# Designing a minibinder against phytochrome-like protein cph2

The target was phytochrome-like protein cph2 from an uncultured Aminipila species, and the sequence used may represent one domain of it. The binding site ran along a helix and into the following loop, bordered by neighboring helix and loop residues. Its surface mixed positively charged side chains with polar groups and exposed valines.

Target sequence: MYCDPLTNTYNRRFYNEMFFKELDKGQRLADFCVIMMLDIDYFKQINDTYGHVAGDDCLVGIASSISKSIVQHKGMVIRFGGEEFLITFYIKKFEEAEEIVEKILEEIRQLDLIGSECKITSSLGACIVPCKEVKTNRIQDFIKDADENLYKAKNSGRNQYCITKYEEPSCKKNSDLI

Starting 70-residue minibinder: SLALFLAAMEALAKKYEKEKENGDFSFLKDNKDLREIIEAYIEIRKIEDPEDRQDLFARLYNIAKFLLNQ

Co-folded model of the target and the binder:
């Protein structure tokens, strides 16, 4: 079983057993792969204040917002931890990553849960990688970069994102976006 | 069924595109999930590889079923 029944996303077993193979299948060498980590801001406080049913509703709402936004981009959504999602998708132009990330975070801000008192935001870190550079032995490094960007977003005030672009070694130093 | 879902999505997509040109989204104002599913359907239609397109339509159907069963 590779599915989280609460959120209808992939689970940690899928990550351990299938993720790298499925990521390799989806790649096109001319595209970019976006690898990102998302965490729900103050999730423990949501549970403590409104109960675990409200926390579960947040997880469902956030997972659905992500899934809808990336399905046309061959996206995978993995519930990586209790409140943390690993997300991958493909884009043709690297500029598309920021647009998609902004849409995801704004949809999460607009979630209208029971009581309307529950304000939900998320923080997000991403690494944009040309698909030709995404190799099995490098994927965990890119996930680590996304996780470090998530940490930066959280420490800079949450409810925001940090995106970096992978730069090819040796002869290129001129990524001026992100 | 996936076939019935796609037929319904095509009808809704045509209505959505017509109302978007007029600036009036009233028939979808109260259901943002449905509007976004329609928008994803429109983008998936543009995919040239028929196997990719069919796979993504099936994934979209699964997302829509999950949202409707909530």
């Amino acid at each position: 079983m590779y599915c989280d029944p609460l959120t209808n996303t992939y689970n940690r077993r899928f990550y351990n057993e299938m993720f790298f193979k499925e990521l390799d299948k989806g790649q096109r060498l001319a595209d970019f792969c976006v690898i990102m980590m998302l965490d729900i801001d103050y999730f423990k406080q949501i549970n403590d204040t409104y109960g675990h049913v409200a926390g579960d509703d947040c997880l469902v709402g956030i997972a659905s917002s992500i899934s809808k936004s990336i399905v046309q981009h061959k996206g995978m959504v993995i519930r990586f931890g209790g409140e943390e999602f690993l997300i991958t998708f493909y884009i043709k132009k690297f500029e598309e990553a920021e647009e998609i990330v902004e849409k995801i975070l704004e949809e999460i801000r607009q979630l209208d849960l029971i009581g309307s008192e529950c304000k939900i935001t998320s923080s997000l870190g991403a690494c944009i990688v040309p698909c030709k550079e995404v190799k099995t032995n490098r994927i965990q490094d890119f996930i680590k970069d996304a996780d470090e960007n998530l940490y930066k977003a959280k420490n800079s005030g949450r409810n925001q994102y940090c995106i970096t672009k992978y730069e090819e070694p040796s002869c290129k130093k001129n990524s001026d976006l992100i | 069924s996936l076939a019935l879902f796609l037929a319904a999505m095509e009808a809704l997509a045509k209505k959505y595109e017509k109302e978007k040109e007029n600036g009036d989204f009233s028939f979808l104002k109260d259901n943002k999930d449905l509007r976004e599913i329609i928008e994803a359907y429109i983008e998936i239609r543009k995919i040239e590889d028929p196997e990719d397109r069919q796979d993504l339509f099936a994934r979209l159907y699964n997302i829509a079923k999950f949202l409707l069963n909530q």

The binder faced the target with its second and third helices. From helix 2, Asp33 and Glu36 met target lysines, while Glu43 and Ile44 lay against target Gln72. Helix 3 stretched from Asp52, beside target Arg28 and Lys74, through a hydrophobic stripe of Leu56, Leu60, Ile63, Phe66 and Leu67.

All structures and effects described here were computed, and none was measured experimentally. Each variant made substitutions in the running best binder and was compared with it.

## The faces of helices 2 and 3

The first variant, p.Glu36Asn + p.Glu43Ala, ranked far lower than the starting design. Binder Glu36 had formed salt bridges with target Lys68 and Lys103, despite the nearby negative charge of target Glu107, and binder Glu43 had rested on target Gln72. Neutral asparagine cannot form a salt bridge, which offered a possible explanation. However, the variant could not be placed reliably on the target, and neither substitution was tested alone.

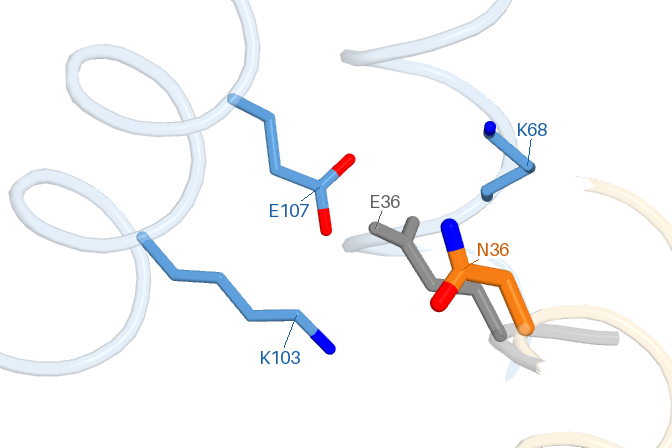
Binder p.Glu36Asn beside target Lys68, Lys103 and Glu107, with the old side chain in gray, the new one in orange and target residues in blue. The close-ups each come from a single predicted structure, whose polar contacts are dashed; only those that persist from model to model count as bonds in the text.

On helix 3, p.Leu56Val + p.Leu60Phe was predicted to weaken binding greatly. Binder Leu56 had lain against target Gln72 and Lys74, and binder Leu60 against target Val71. No dependable complex emerged. Valine has a shorter reach and suits helices less well than leucine, while phenylalanine needs more room, so either could have spoiled the fit.

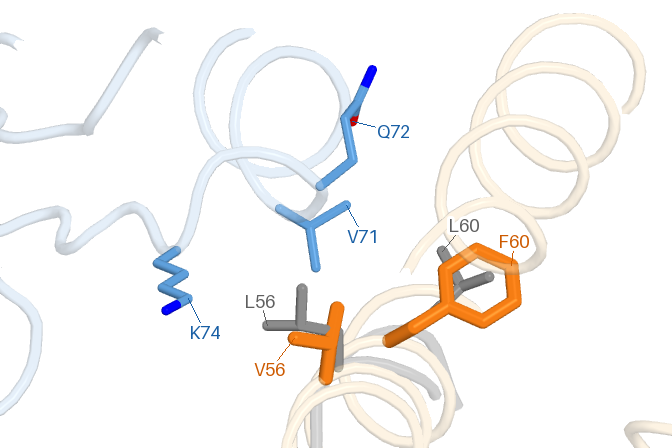
Binder p.Leu56Val + p.Leu60Phe laid onto the earlier pose, with target Val71, Gln72 and Lys74.

With p.Ala40Val + p.Leu60Glu, predicted affinity fell sharply. Binder Ala40, on helix 2, had only grazed target Lys68, Val71 and Gln72, and the variant's own contacts were uncertain. A branched valine may have crowded that space, or glutamate at position 60 may have put a poorly solvated charge beside the target's nonpolar Val71.

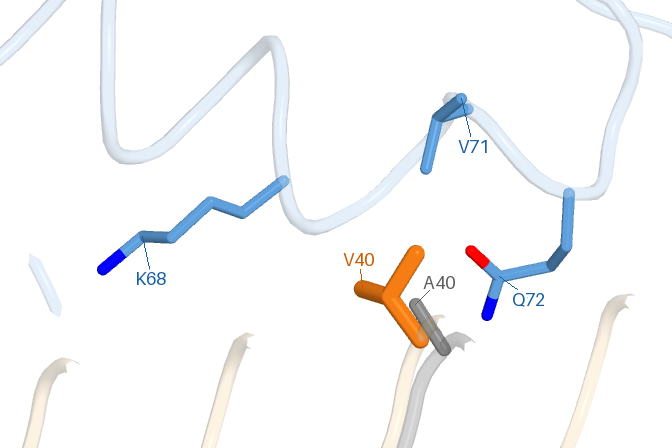
Binder p.Ala40Val laid onto the earlier pose, with target Lys68, Val71 and Gln72.

The variant p.Glu36Trp + p.Ala40Leu was a much poorer predicted binder. It removed the carboxylate that had paired with target Lys68 and Lys103 and enlarged side chains a turn apart on helix 2. Lost charge pairing and crowding were both plausible causes, but there was no trustworthy bound structure to distinguish them.

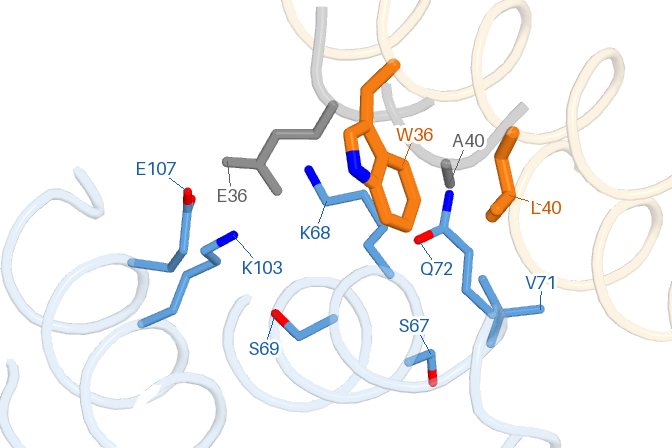
Binder p.Glu36Trp + p.Ala40Leu among target residues including Lys68, Val71, Gln72, Lys103 and Glu107.

Next, p.Asp49Phe + p.Phe66Tyr was predicted to diminish binding severely. Binder Asp49, in a loop, had skimmed target Arg28, while binder Phe66 had nestled against target Thr7, Asn8 and Val60. The variant's placement was unresolved. Losing an acid near arginine may have reduced attraction, or tyrosine's hydroxyl may have lacked room or a hydrogen-bond partner.

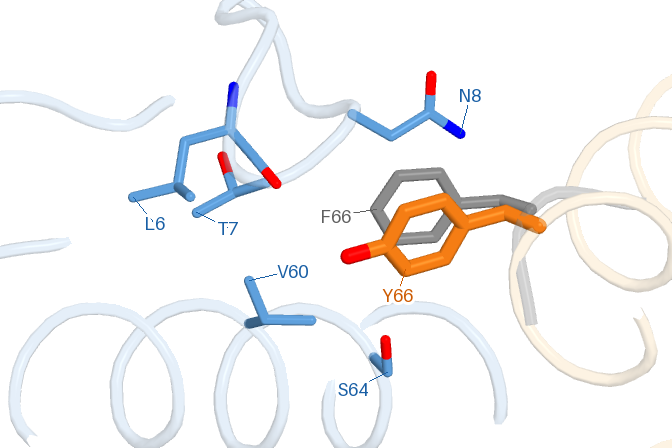
Binder p.Phe66Tyr laid onto the earlier pose, with target Leu6, Thr7, Asn8, Val60 and Ser64.

The pair p.Glu43Ile + p.Ile63Gln ranked far lower, leaving the starting design as the running best. Binder Ile63 had covered target Ser67 and Val71, where a polar amide might be costly to bury. Yet the variant also changed the side chain facing target Gln72 and gave no credible docking arrangement, so the cause remained open.

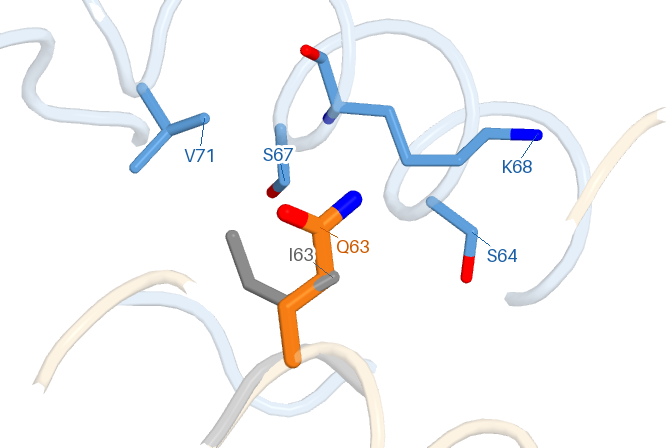
Binder p.Ile63Gln laid onto the earlier pose, with target Ser64, Ser67, Lys68 and Val71.

## The binder's scaffold and connecting loop

The variant p.Leu4Glu + p.Arg45Lys ranked higher and became the running best. Neither binder position 4, in helix 1, nor position 45, in helix 2, touched the target consistently before or after. The contacts therefore did not explain the gain, although a more negative binder might suit this lysine-rich site.

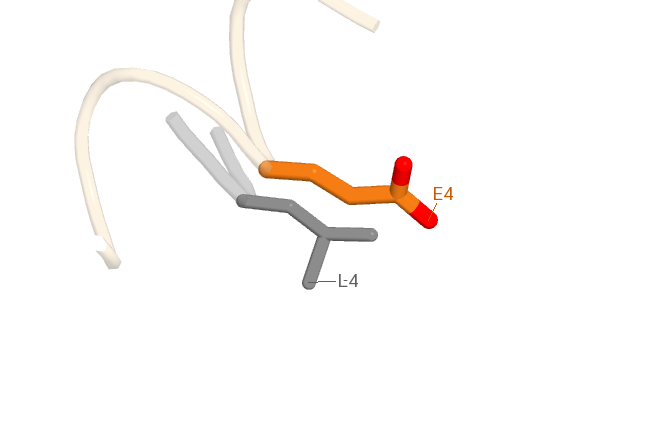
Binder p.Leu4Glu, with no target residue close enough to be drawn.

The substitution p.Ile47Tyr was predicted to strengthen binding and was carried forward. In the binder loop between helices 2 and 3, Ile47 had merely brushed target Gln72. Tyrosine hydrogen-bonded to that residue's backbone and lay against target Lys74, although binder Leu56 lost its packing with target Gln72. The gain probably reflected tyrosine's dual character: its ring can cover the hydrocarbon stem of a lysine while its hydroxyl reaches a backbone group.

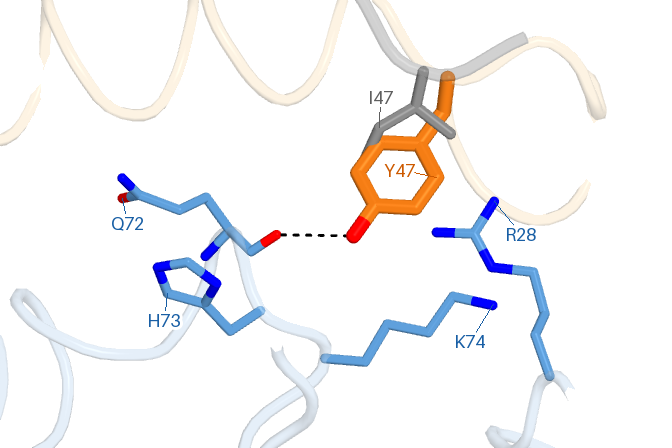
Binder p.Ile47Tyr with target Arg28, Gln72, His73 and Lys74.

## Around target Val71, Lys68 and Lys74

With p.Leu60Ala, predicted affinity was essentially unchanged, and the running best kept its leucine. By this stage binder Leu60 made only glancing contact with target Val71, as did the alanine. A large side chain thus seemed dispensable here, though tolerating a smaller residue said little about the bulkier or charged ones tried earlier.

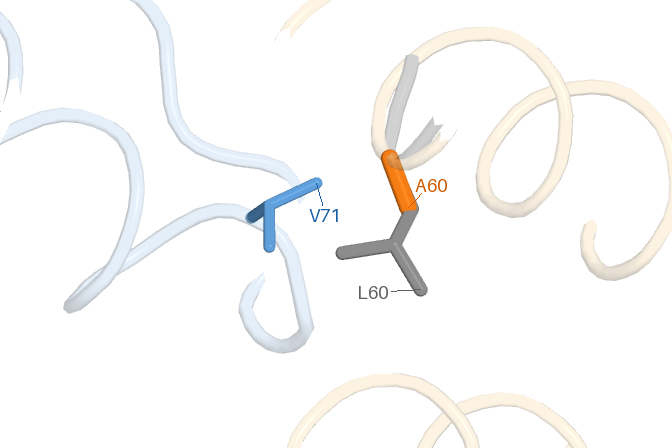
Binder p.Leu60Ala opposite target Val71.

The combination p.Glu36Ser + p.Asn62Pro was a far poorer predicted binder. Binder Ser36 still touched target Lys68, but the salt bridges to target Lys68 and Lys103 were gone. Binder Pro62 lacked asparagine's faint contact with target Asn8, and binder Phe66 lost its packing against target Thr7. Proline has no backbone amide hydrogen and tends to bend helices, so distortion of helix 3 was as plausible a cause as the missing charge.

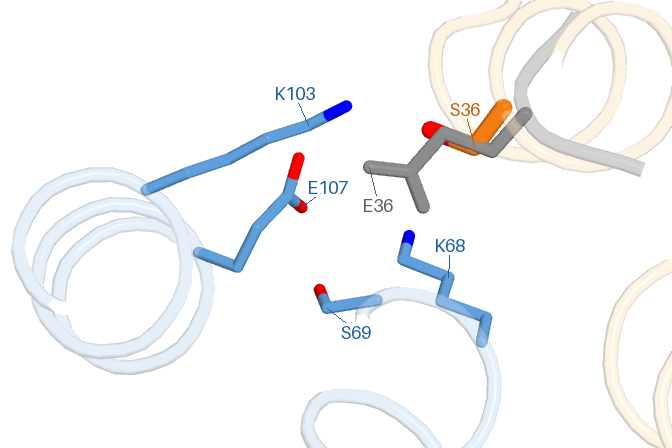
Binder p.Glu36Ser with target Lys68, Ser69, Lys103 and Glu107.

The pair p.Arg59Lys + p.Leu67Ile was predicted to boost binding, and both substitutions joined the running best. Binder Arg59 had hydrogen-bonded to the backbone of target Gly75, whereas lysine only grazed target Val71. Binder Ile67 kept leucine's contact with target Lys68 and added target Ser64, while binder Leu60 settled back against target Val71. Closer packing along helix 3 may have outweighed the lost hydrogen bond, but neither substitution could be credited separately.

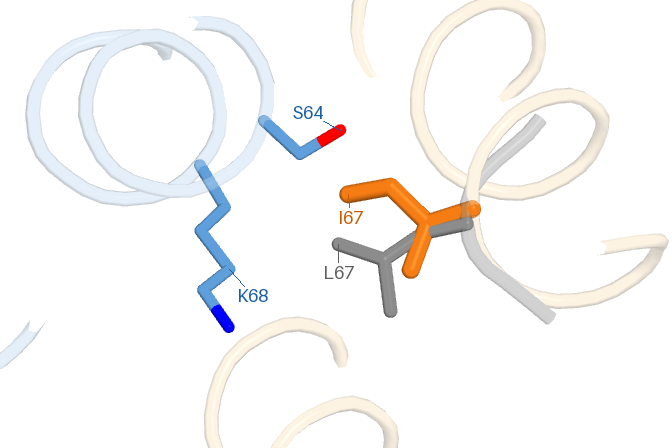
Binder p.Leu67Ile with target Ser64 and Lys68.

For p.Lys32Asn + p.Asp52Arg, predicted affinity fell steeply. Binder Lys32, on helix 2, had initially hydrogen-bonded to target Gln110 but by now scarcely reached it. Binder Asp52, in contrast, still formed salt bridges with target Arg28 and Lys74. Arginine there would be expected to replace attraction with repulsion, though the variant yielded no reliable structure to confirm this.

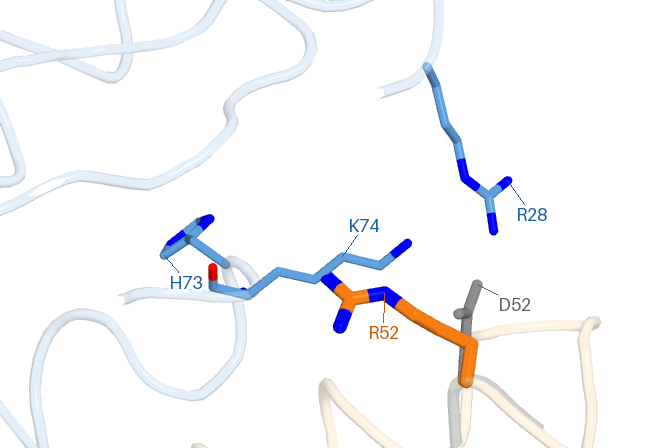
Binder p.Asp52Arg laid onto the earlier pose, with target Arg28, His73 and Lys74.

The variant p.Asp52Leu + p.Ile67Lys ranked far lower, and its position on the target was uncertain. Leucine could not reproduce aspartate's pairing with target Arg28 and Lys74. At the other end of helix 3, lysine would bring a positive charge to where isoleucine had met target Ser64 and Lys68. Either mismatch could have contributed.

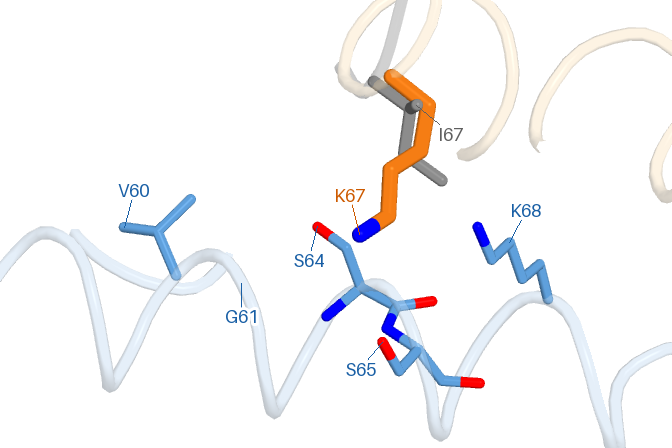
Binder p.Ile67Lys laid onto the earlier pose, with target Val60, Gly61, Ser64, Ser65 and Lys68.

## Target Gln72 and the binder's periphery

The pair p.Asn22Ala + p.Glu43Ala ranked about level with the running best and was not retained. Binder position 22, in helix 1, had no persistent target contact with either side chain. Binder Ala43 rested against target Gln72 as glutamate had, suggesting that this contact did not require a carboxylate.

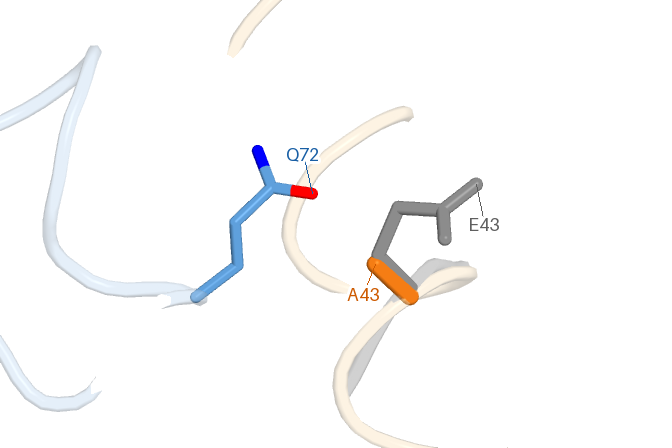
Binder p.Glu43Ala beside target Gln72.

With p.Ala3Gly + p.Lys15Glu, predicted binding hardly changed, and the running best stood. Both positions lay in binder helix 1 and engaged the target neither before nor after. This variant also made the binder more negative, which cautioned against explaining the earlier scaffold gain by net charge alone.

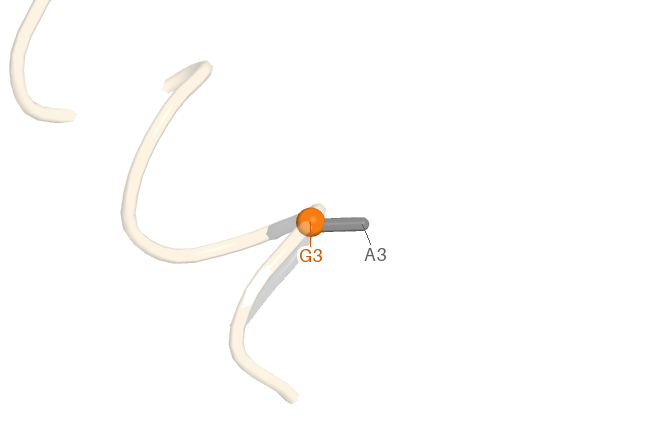
Binder p.Ala3Gly, with no target residue near enough to be shown.

The variant p.Glu43Ala + p.Gln70Asn was a comparable predicted binder and was not carried forward. Binder Ala43 again maintained contact with target Gln72. At the binder's C terminus, Asn70 sat against target Val60, which glutamine had only brushed. A closer modelled contact thus did not guarantee a higher rank.

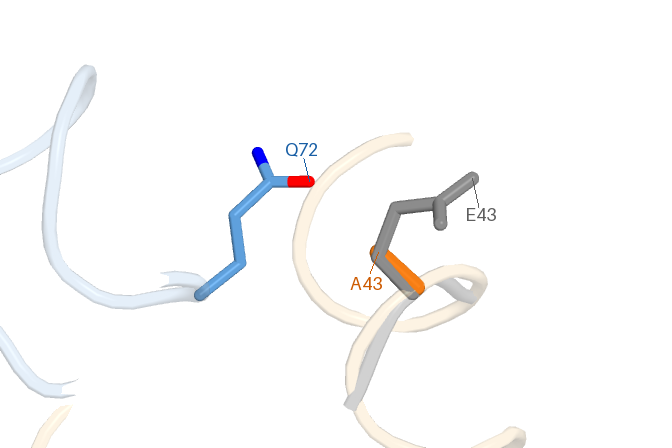
Binder p.Glu43Ala facing target Gln72.

The combination p.Glu43Arg + p.Lys59Ile was predicted to weaken binding greatly. Binder Arg43 still lay against target Gln72, and binder Ile59 met target Val71 more fully than lysine had, so the contacts did not account for the loss. A positive charge on helix 2 may have suited the basic site poorly, or branched isoleucine may have altered how helix 3 sat.

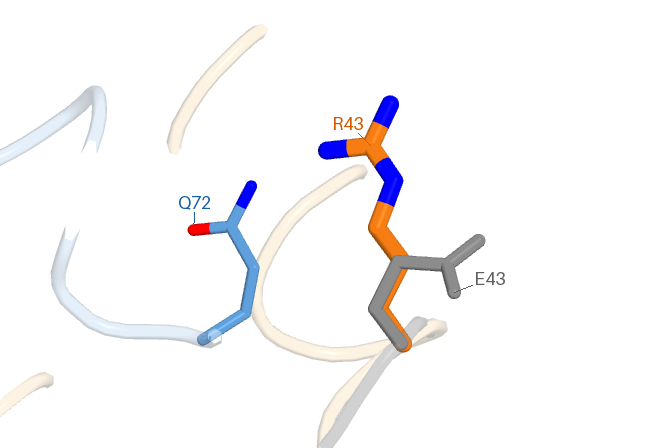
Binder p.Glu43Arg beside target Gln72.

## The whole interface

The best design overall carried p.Leu4Glu + p.Arg45Lys + p.Ile47Tyr + p.Arg59Lys + p.Leu67Ile. It ranked far higher than the starting design, and its interface was predicted with confidence.

Final sequence: SLAEFLAAMEALAKKYEKEKENGDFSFLKDNKDLREIIEAYIEIKKYEDPEDRQDLFAKLYNIAKFILNQ

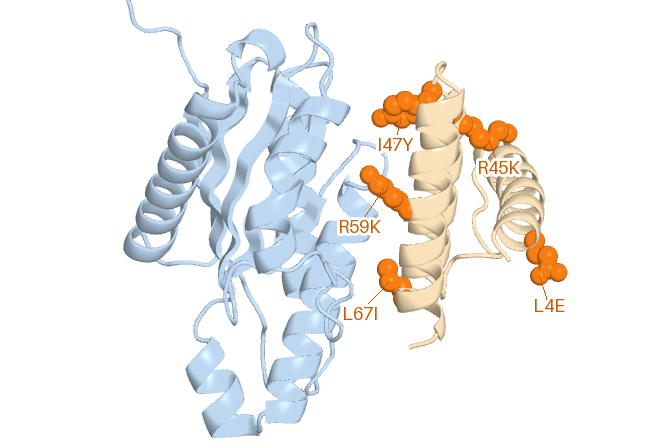
The final complex, with the target in pale blue, the binder in pale orange and side chains that differ from the start as orange spheres.

The predictions favored acidic binder residues opposite the target's basic ones: Asp33 at target Lys68, Glu36 at target Lys68 and Lys103, and Asp52 at target Arg28 and Lys74. They also favored a hydrophobic face on binder helix 3, with Leu56 on target Lys74, Ile63 on target Ser67, Lys68 and Val71, Phe66 on target Thr7, Asn8 and Val60, and Ile67 on target Ser64 and Lys68. The clearest individual preference was at binder position 47, for an aromatic side chain able to hydrogen-bond to the target backbone. Binder Ile44 supplied nonpolar contact with target Gln72, while positions 43 and 60 tolerated alanine.

The predictions disfavored variants that removed the acid at binder position 36 or 52, enlarged Ala40, made the hydrophobic face more polar, put proline in helix 3 or brought positive charge to position 43, 52 or 67. Each of these warnings came from paired substitutions, so they marked changes to treat with caution rather than proven individual causes.